# Reading an antibody interface on a MerR family regulator

The surface this antibody Fv covers is mostly helical, with nonpolar side chains bordered by loops and a few charged residues. It belongs to a MerR family transcriptional regulator from Pseudomonadota, and the sequence may represent just one domain.

Target: MKIGELAHLSGLTPSRIRFYERIGLLKTVDRRPNGYRTYPQQAVMILGLITTAQRAGFTLDEIRTLLPPDLEHWTMLY

Starting Fv: VH: QVQLQQSGPELVRPGVSVKISCKGSGYNSKKDSIHWVKQSHAESLEWIGVIVPSNGNTNYNQKFKDKATMTVDISSSTAYLELARLTSEDSAIYYCARGSITLLGFGYWGQGTLVTVSS VL: DIVMTQTPKFLLVSAGDKVTITCKASQSPGLKVTWYQQKPGQSPKLLIYYVSNRYTGVPDRFTGSGYGTDFTFTISTVQAEDLAVYFCQQEYSNPPTFGGGTKVEIK

Structure prediction before any mutation:
């Protein structure tokens, strides 16, 4: 999906999504050869986890460390 | 295995404070958050707030910020909810519930603590 | 606060019936909608998170769907052990808020 659809589904602005990418929180980003960002469906769930954790009081550093690529929760994301 | 064991029922007079405990196994996980929820009757659930044990950060429902104080003792894996200056409106069942950085929703709940404020 | 308006408040059904419960949000909670089951004398149990994902161990007869402000919880073939109060919850904004509950009774 494109960043506009992801922003709509997650309730975030595109700039906020790019911020999460830039600081390494959103690690499932896929870039097409044409330079456009495309996002897997799992990105919606990951953004949901990130934003919910922030609202609970986890710091960005904690979230980045504790939500690593070893999240074996593809089943949780689906 | 995560279990949340709450302290027993409280019968108290108006104006007194009460402190409810919630002891968890596996509480020391850096990924956990502890939520507190008030149930005034069968169809009324209200979120009180959340505490993150690993850093001590709290977020309160504004409705409860002058009523409730959440703390945690990491060494005993116990979270606490203190309710101040109780009135009859504070009579309810109070739950602790476990949230996680890897799960949306509250995955496990304590058994509840009945607080009764007698007039 | 986001108000979650849950309907109906009460259902009396026969075993094998389809149960449908809806929650309407006063503003969009995104996809941060959760459904809980509370059986008599028990604490709530997580059934469905993120609109449509079944929590571990939740039978296939429990499903969730929705988009925008309208969310639906369904029990495809209700069983006697499904007698409970069901709650929706949003976690999009603080405070998280719950629907008013739906009591499901079996004839």

Numbering runs sequentially along each chain, with no antibody scheme applied. Antibody residues are labelled heavy-chain or light-chain, and all others are the target's. Every structure and binding outcome here is a prediction from a modelled interface, with nothing measured.

Initially, heavy-chain CDR-H3 rests on nonpolar residues from L49 to L67, CDR-H2 follows the stretch from R55 to E62, and the light chain reaches G11 and V44 through R55. Each mutant is built on the current lead and compared with it.

## Heavy-chain L104P

Heavy-chain L104, in CDR-H3, packs against L49 and T52. Predicted binding after L104P is weaker. No reliable pose emerges, so the new contacts are unknown. Proline probably costs both leucine's reach and some of the loop's backbone freedom.

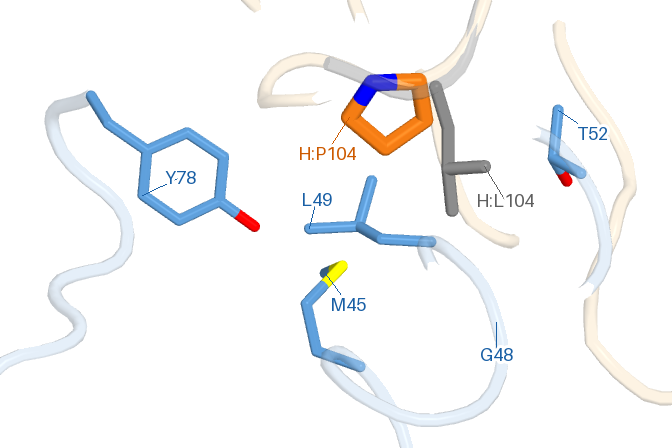
Heavy-chain L104P near target M45, G48, L49, T52 and Y78, with the old side chain gray, the new one orange and the target blue. Dashes in these pictures mark polar contacts in a single prediction; the text follows the consensus of the predictions, so the two can differ.

## Heavy-chain D32F and light-chain E91Y

Heavy-chain D32 in CDR-H1 grazes F58, and light-chain E91 in CDR-L3 grazes T52 and R55. The computed verdict is a large loss.

The complex cannot be modelled with confidence. Two acids become bulky aromatics, which could crowd the loops or remove a favorable charge near R55, but their effects cannot be separated.

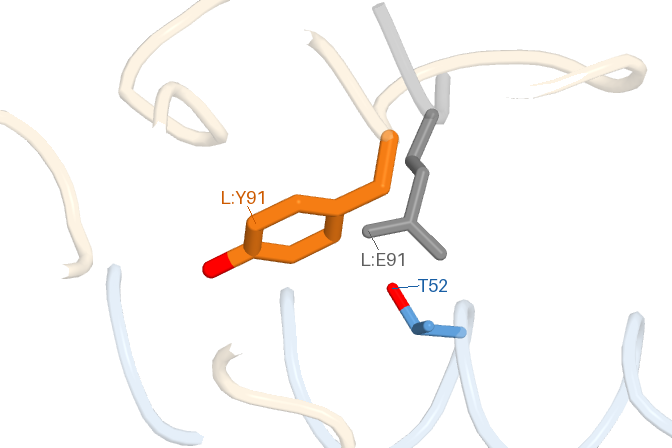
Light-chain E91Y beside target T52.

## Heavy-chain K30M and light-chain K32S/Y50W

Heavy-chain K30 lies against L66. Light-chain K32 packs on G48 and hydrogen-bonds to T51 and T52, though it sits near the like-charged R55. Light-chain Y50 covers V44, M45 and G48 and bonds to the V44 backbone. These substitutions presumably make the binder inferior to the current lead.

The pose is uncertain. Serine would ease the repulsion but is probably too short for lysine's hydrogen bonds, and tryptophan may fit poorly against the helix.

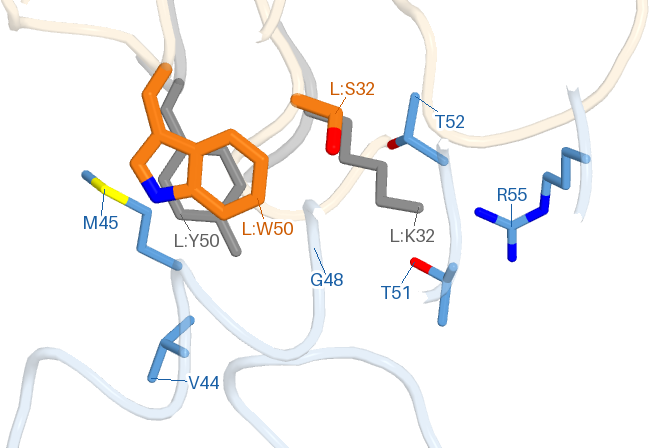
Light-chain Y50W and K32S with target V44, M45, G48, T51, T52 and R55.

## Heavy-chain S33V/S54N and light-chain Y92T

Heavy-chain S33 touches F58, heavy-chain S54 hydrogen-bonds to E62, and light-chain Y92 bonds to the G11 backbone. The predicted outcome is a loss of affinity.

There is no dependable structure to inspect. Threonine likely cannot span the distance to G11, although either heavy-chain change could also contribute.

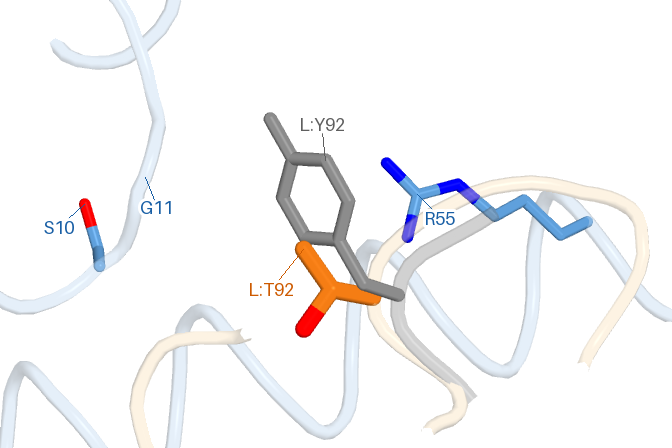
Light-chain Y92T near target S10, G11 and R55.

## Heavy-chain F106Y and light-chain N53Y

Heavy-chain F106 has no steady target contact, while light-chain N53 in CDR-L2 brushes M45 and Y78. With both substitutions applied, binding is presumably maintained, and the lead stays unchanged.

Light-chain Y53 now packs on M45, but light-chain Y50 loses G48, so one contact may simply offset another. Heavy-chain Y106 still does not engage the target.

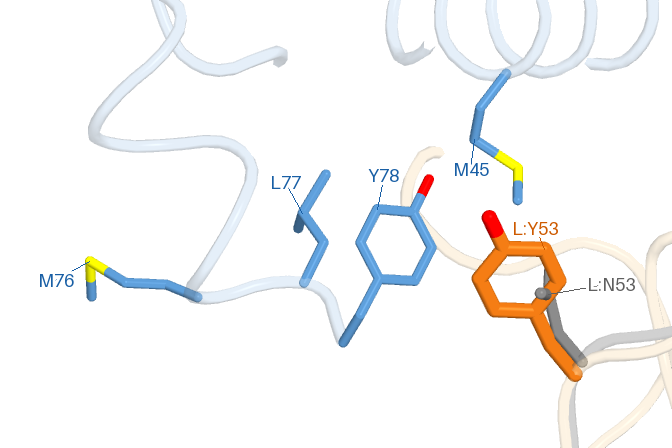
Light-chain N53Y among target M45, M76, L77 and Y78.

## Heavy-chain T102N/L103I and light-chain E91R

Heavy-chain T102 and L103 both skim L49, with T102 also near L67. Light-chain E91 lightly touches T52 and R55. Modelled binding after these substitutions is much weaker.

No trustworthy pose results. Arginine would put a positive charge beside R55. Both mutants that remove light-chain E91 fare badly, suggesting that the acid is useful, but neither changes it alone.

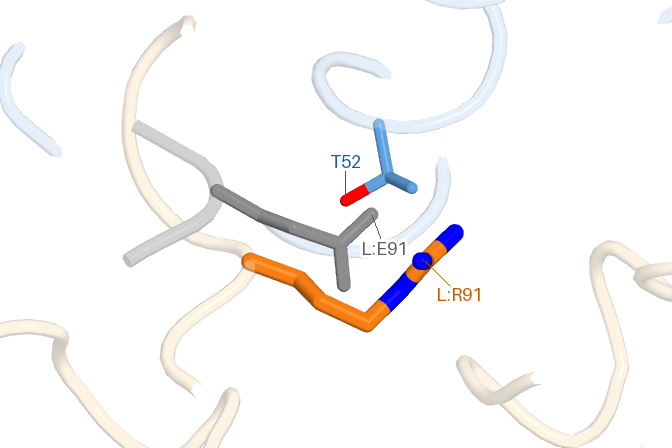
Light-chain E91R beside target T52.

## Heavy-chain L104F and light-chain Y50F

Heavy-chain L104 contacts L49 and T52. Light-chain Y50 packs on V44, M45 and G48 and hydrogen-bonds to the V44 backbone. The computed verdict is a gain, and this mutant becomes the current lead.

Heavy-chain F104 spreads over M45, G48 and L49. Light-chain F50 keeps V44 and M45 but gives up G48 and the hydrogen bond. Elsewhere, light-chain K32 bonds to the G48 backbone, heavy-chain T102 reaches L77, and heavy-chain I101 loses L67.

Glycine leaves room on a helix face, which a flat ring plausibly fills better than leucine or proline. The two substitutions arrive together, however, so neither earns sole credit.

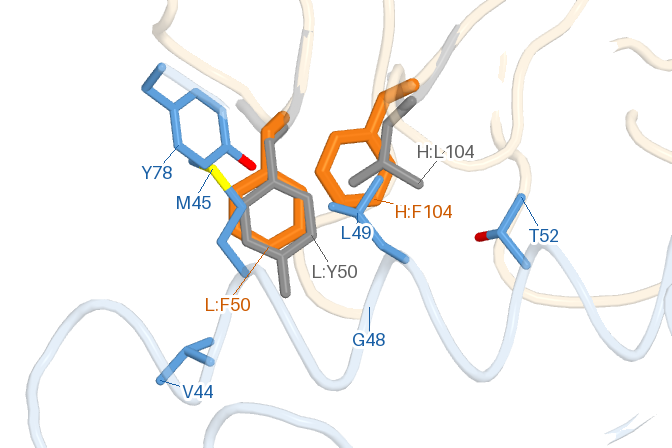
Heavy-chain L104F and light-chain Y50F against target V44, M45, G48, L49, T52 and Y78.

## Heavy-chain S54I/N55Y/T102I

In CDR-H2, heavy-chain S54 and N55 both hydrogen-bond to E62, and N55 also bonds to the G57 backbone. Heavy-chain T102 rests on L77. This set presumably leaves the binder far inferior to the current lead.

The model finds no convincing pose. Replacing small polar residues with bulky ones likely strips E62 of its partners, and covering a carboxylate without hydrogen bonds is costly.

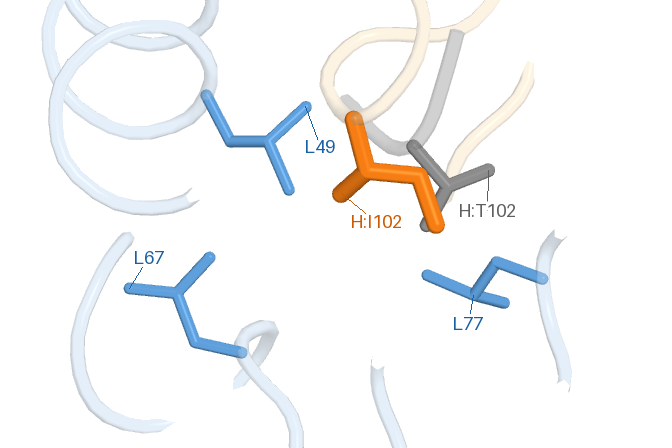
Heavy-chain T102I near target L49, L67 and L77.

## Heavy-chain V50E/I101V

Heavy-chain V50 packs on A56, while heavy-chain I101 nestles among A53, F58, I63 and L66. The prediction is a large loss of affinity.

The binding mode is unresolved. Glutamate brings charge to a nonpolar contact, and valine may underfill the pocket that isoleucine occupies. Either could be responsible.

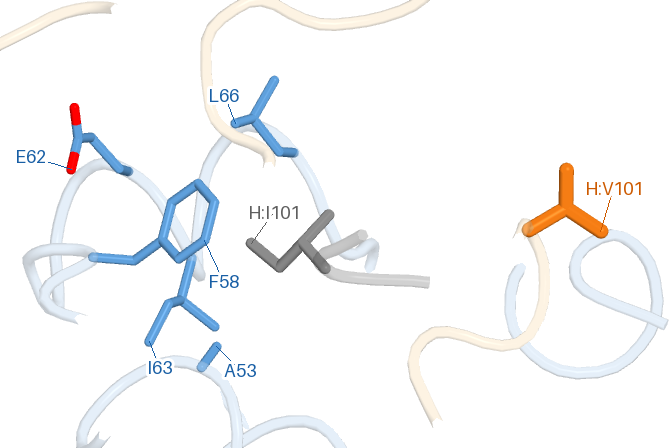
Heavy-chain I101V, laid onto the current lead's pose, with target A53, F58, E62, I63 and L66.

## Heavy-chain D32Y and light-chain Y92W

Heavy-chain D32 makes only glancing contact with F58. Light-chain Y92 hydrogen-bonds to the G11 backbone and, through its own backbone, to R55. With these substitutions, binding is presumably reduced.

Heavy-chain Y32 still hardly touches F58. Light-chain W92 packs on S10 and G11 and retains the R55 bond, but loses the bond to G11. Heavy-chain I101 regains L67, while light-chain N94 stops packing on R55. The added packing may not repay the lost hydrogen bond, though the heavy-chain change could matter too.

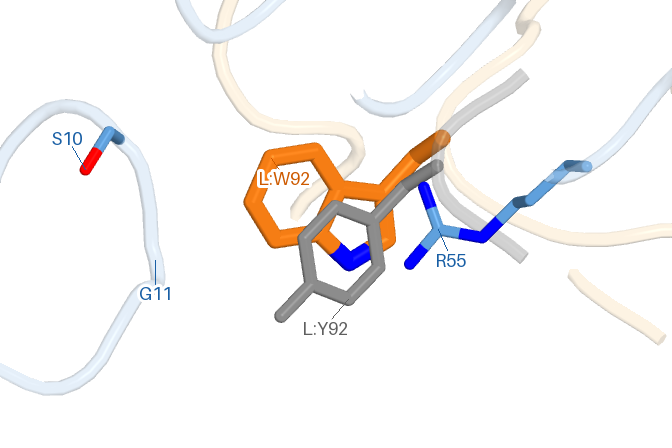
Light-chain Y92W with target S10, G11 and R55.

## Light-chain Y92R

This substitution changes the same tyrosine, with its bonds to G11 and R55, on its own. Predicted binding after Y92R is about the same, so the lead keeps tyrosine.

Arginine preserves both hydrogen bonds. Considered alongside the threonine and tryptophan mutants, this suggests that placing a donor at the G11 backbone matters more than having a ring.

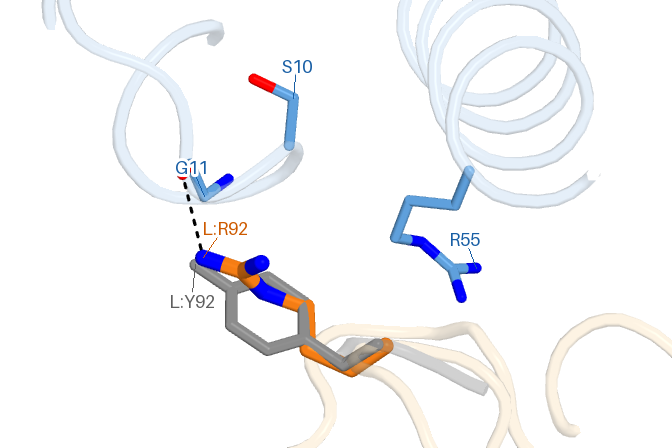
Light-chain Y92R with target S10, G11 and R55.

## Heavy-chain V52D/L103A

Heavy-chain V52 packs on G57 and F58, and heavy-chain L103 just reaches L49. The computed verdict is a large loss.

No pose is well supported. Aspartate would sit against a phenyl ring and near the acidic E62, which is likely unfavorable. Alanine may separately remove support for CDR-H3.

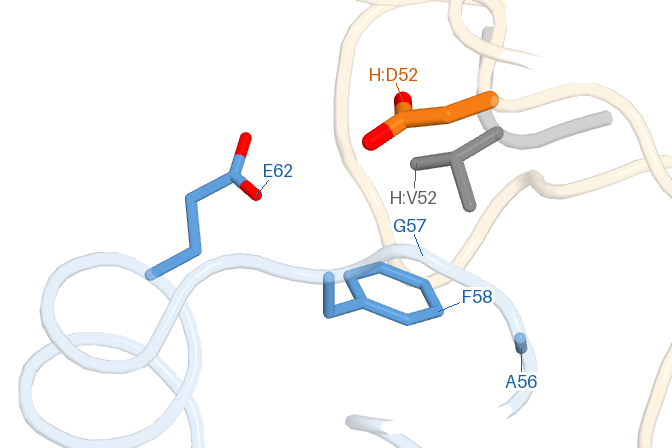
Heavy-chain V52D, laid onto the current lead's pose, with target A56, G57, F58 and E62.

## Heavy-chain I101F and light-chain F50L

Heavy-chain I101 fills the space between A53, F58, I63 and L66, and light-chain F50 covers V44 and M45. The pair presumably makes the binder much poorer than the current lead.

The modelled placement is unreliable. Phenylalanine may overfill the pocket, while leucine offers the helix less flat surface. Mutants with smaller and larger residues at heavy-chain 101 both suffer, consistent with a tight fit, though each carries a second substitution.

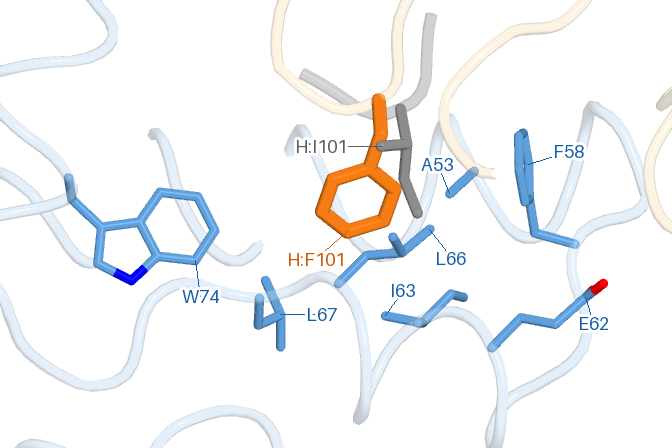
Heavy-chain I101F among target A53, F58, E62, I63, L66, L67 and W74.

## Heavy-chain S33T

Heavy-chain S33, in CDR-H1, sits against F58. The predicted outcome is essentially no change in affinity, and serine stays.

Threonine keeps the F58 contact, and heavy-chain V52 picks up A56. Meanwhile, heavy-chain S54 loses its bond to E62, and light-chain E91 and N94 lose contacts with R55. The extra methyl seems to fit without bringing a net benefit.

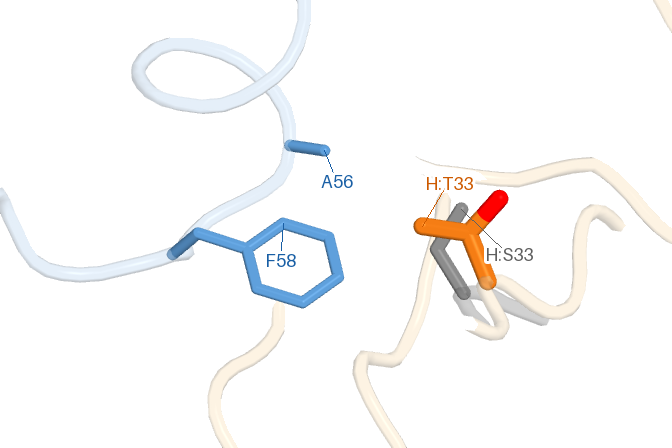
Heavy-chain S33T next to target A56 and F58.

## Light-chain P96D

Light-chain P96, in CDR-L3, makes no lasting contact with the target. With P96D applied, binding is presumably enhanced, and this mutant becomes the current lead.

The aspartate forms a salt bridge with R55. Light-chain S93 gains a backbone bond to that arginine, while light-chain N94 loses its packing there and its bond to the R55 backbone. Heavy-chain V52 adds A56, and the heavy-chain F104 backbone bonds to Y78.

Here the gain belongs to a single substitution. Charge pairing is the likely reason, perhaps helped by the loop relaxing without proline.

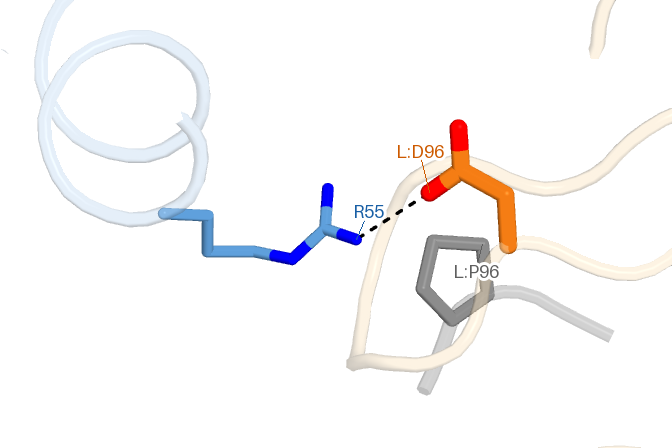
Light-chain P96D beside target R55.

## Light-chain G30A/Y49A/N53Y

Light-chain G30 in CDR-L1 has no steady contact, framework residue Y49 now packs on Y78, and N53 brushes M45. Predicted binding after G30A/Y49A/N53Y is stronger, and all three are carried forward.

Light-chain A30 touches S10, A49 keeps contact with Y78, and Y53 packs on both M45 and Y78. Heavy-chain T102 trades its L77 contact for a backbone bond to W74, while heavy-chain L103 takes up L77 and F104 reaches W74. Light-chain Y92 and N94 lose hydrogen bonds to R55.

The earlier mutant containing light-chain N53Y is neutral, so context may matter. Trimming light-chain Y49 could make room for the new ring and the target's C-terminal end, but no mutant isolates that effect.

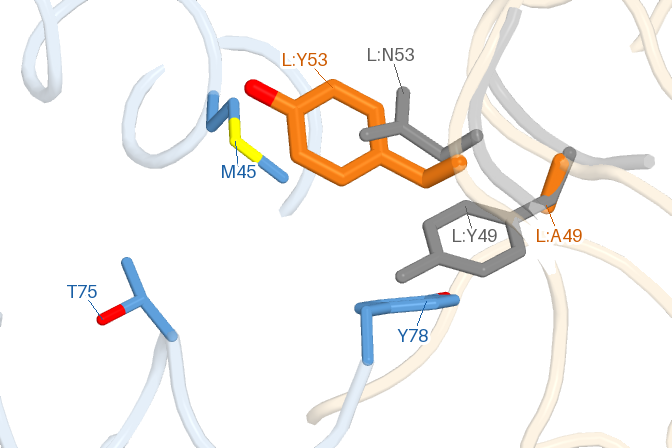
Light-chain N53Y and Y49A with target M45, T75 and Y78.

## What this target wants from a binder

The best design combines heavy-chain L104F with light-chain G30A/Y49A/Y50F/N53Y/P96D. It is predicted to bind far better than the starting Fv, with a confidently modelled interface.

Final Fv: VH: QVQLQQSGPELVRPGVSVKISCKGSGYNSKKDSIHWVKQSHAESLEWIGVIVPSNGNTNYNQKFKDKATMTVDISSSTAYLELARLTSEDSAIYYCARGSITLFGFGYWGQGTLVTVSS VL: DIVMTQTPKFLLVSAGDKVTITCKASQSPALKVTWYQQKPGQSPKLLIAFVSYRYTGVPDRFTGSGYGTDFTFTISTVQAEDLAVYFCQQEYSNPDTFGGGTKVEIK

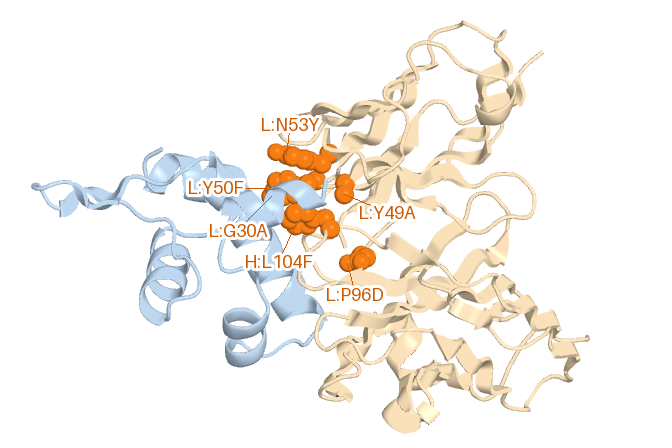
The final complex, with the target pale blue, the binder pale orange and side chains that differ from the start shown as orange spheres.

The predictions favor closely fitted nonpolar contacts. Isoleucine at heavy-chain 101 suits the A53, F58, I63 and L66 pocket, and valines at heavy-chain 50 and 52 suit A56 through F58. Aromatics at heavy-chain 104 and light-chain 50 and 53 cover the patch formed by V44, M45, G48, L49, W74 and Y78, with a small residue at light-chain 49 alongside.

Around that packing, the models favor specific polar partners. The clearest is aspartate at light-chain 96 for R55, with light-chain E91 retained nearby. Small polar residues at heavy-chain 54 and 55 serve E62, light-chain K32 reaches T51 and T52, and a long donor at light-chain 92 meets the G11 backbone.

The predictions disfavor proline at heavy-chain 104. More tentatively, since the evidence comes from combined substitutions, they argue against acids at heavy-chain 50 or 52, resizing heavy-chain I101, replacing light-chain E91, and exchanging E62's hydrogen-bond partners for bulky hydrophobic side chains.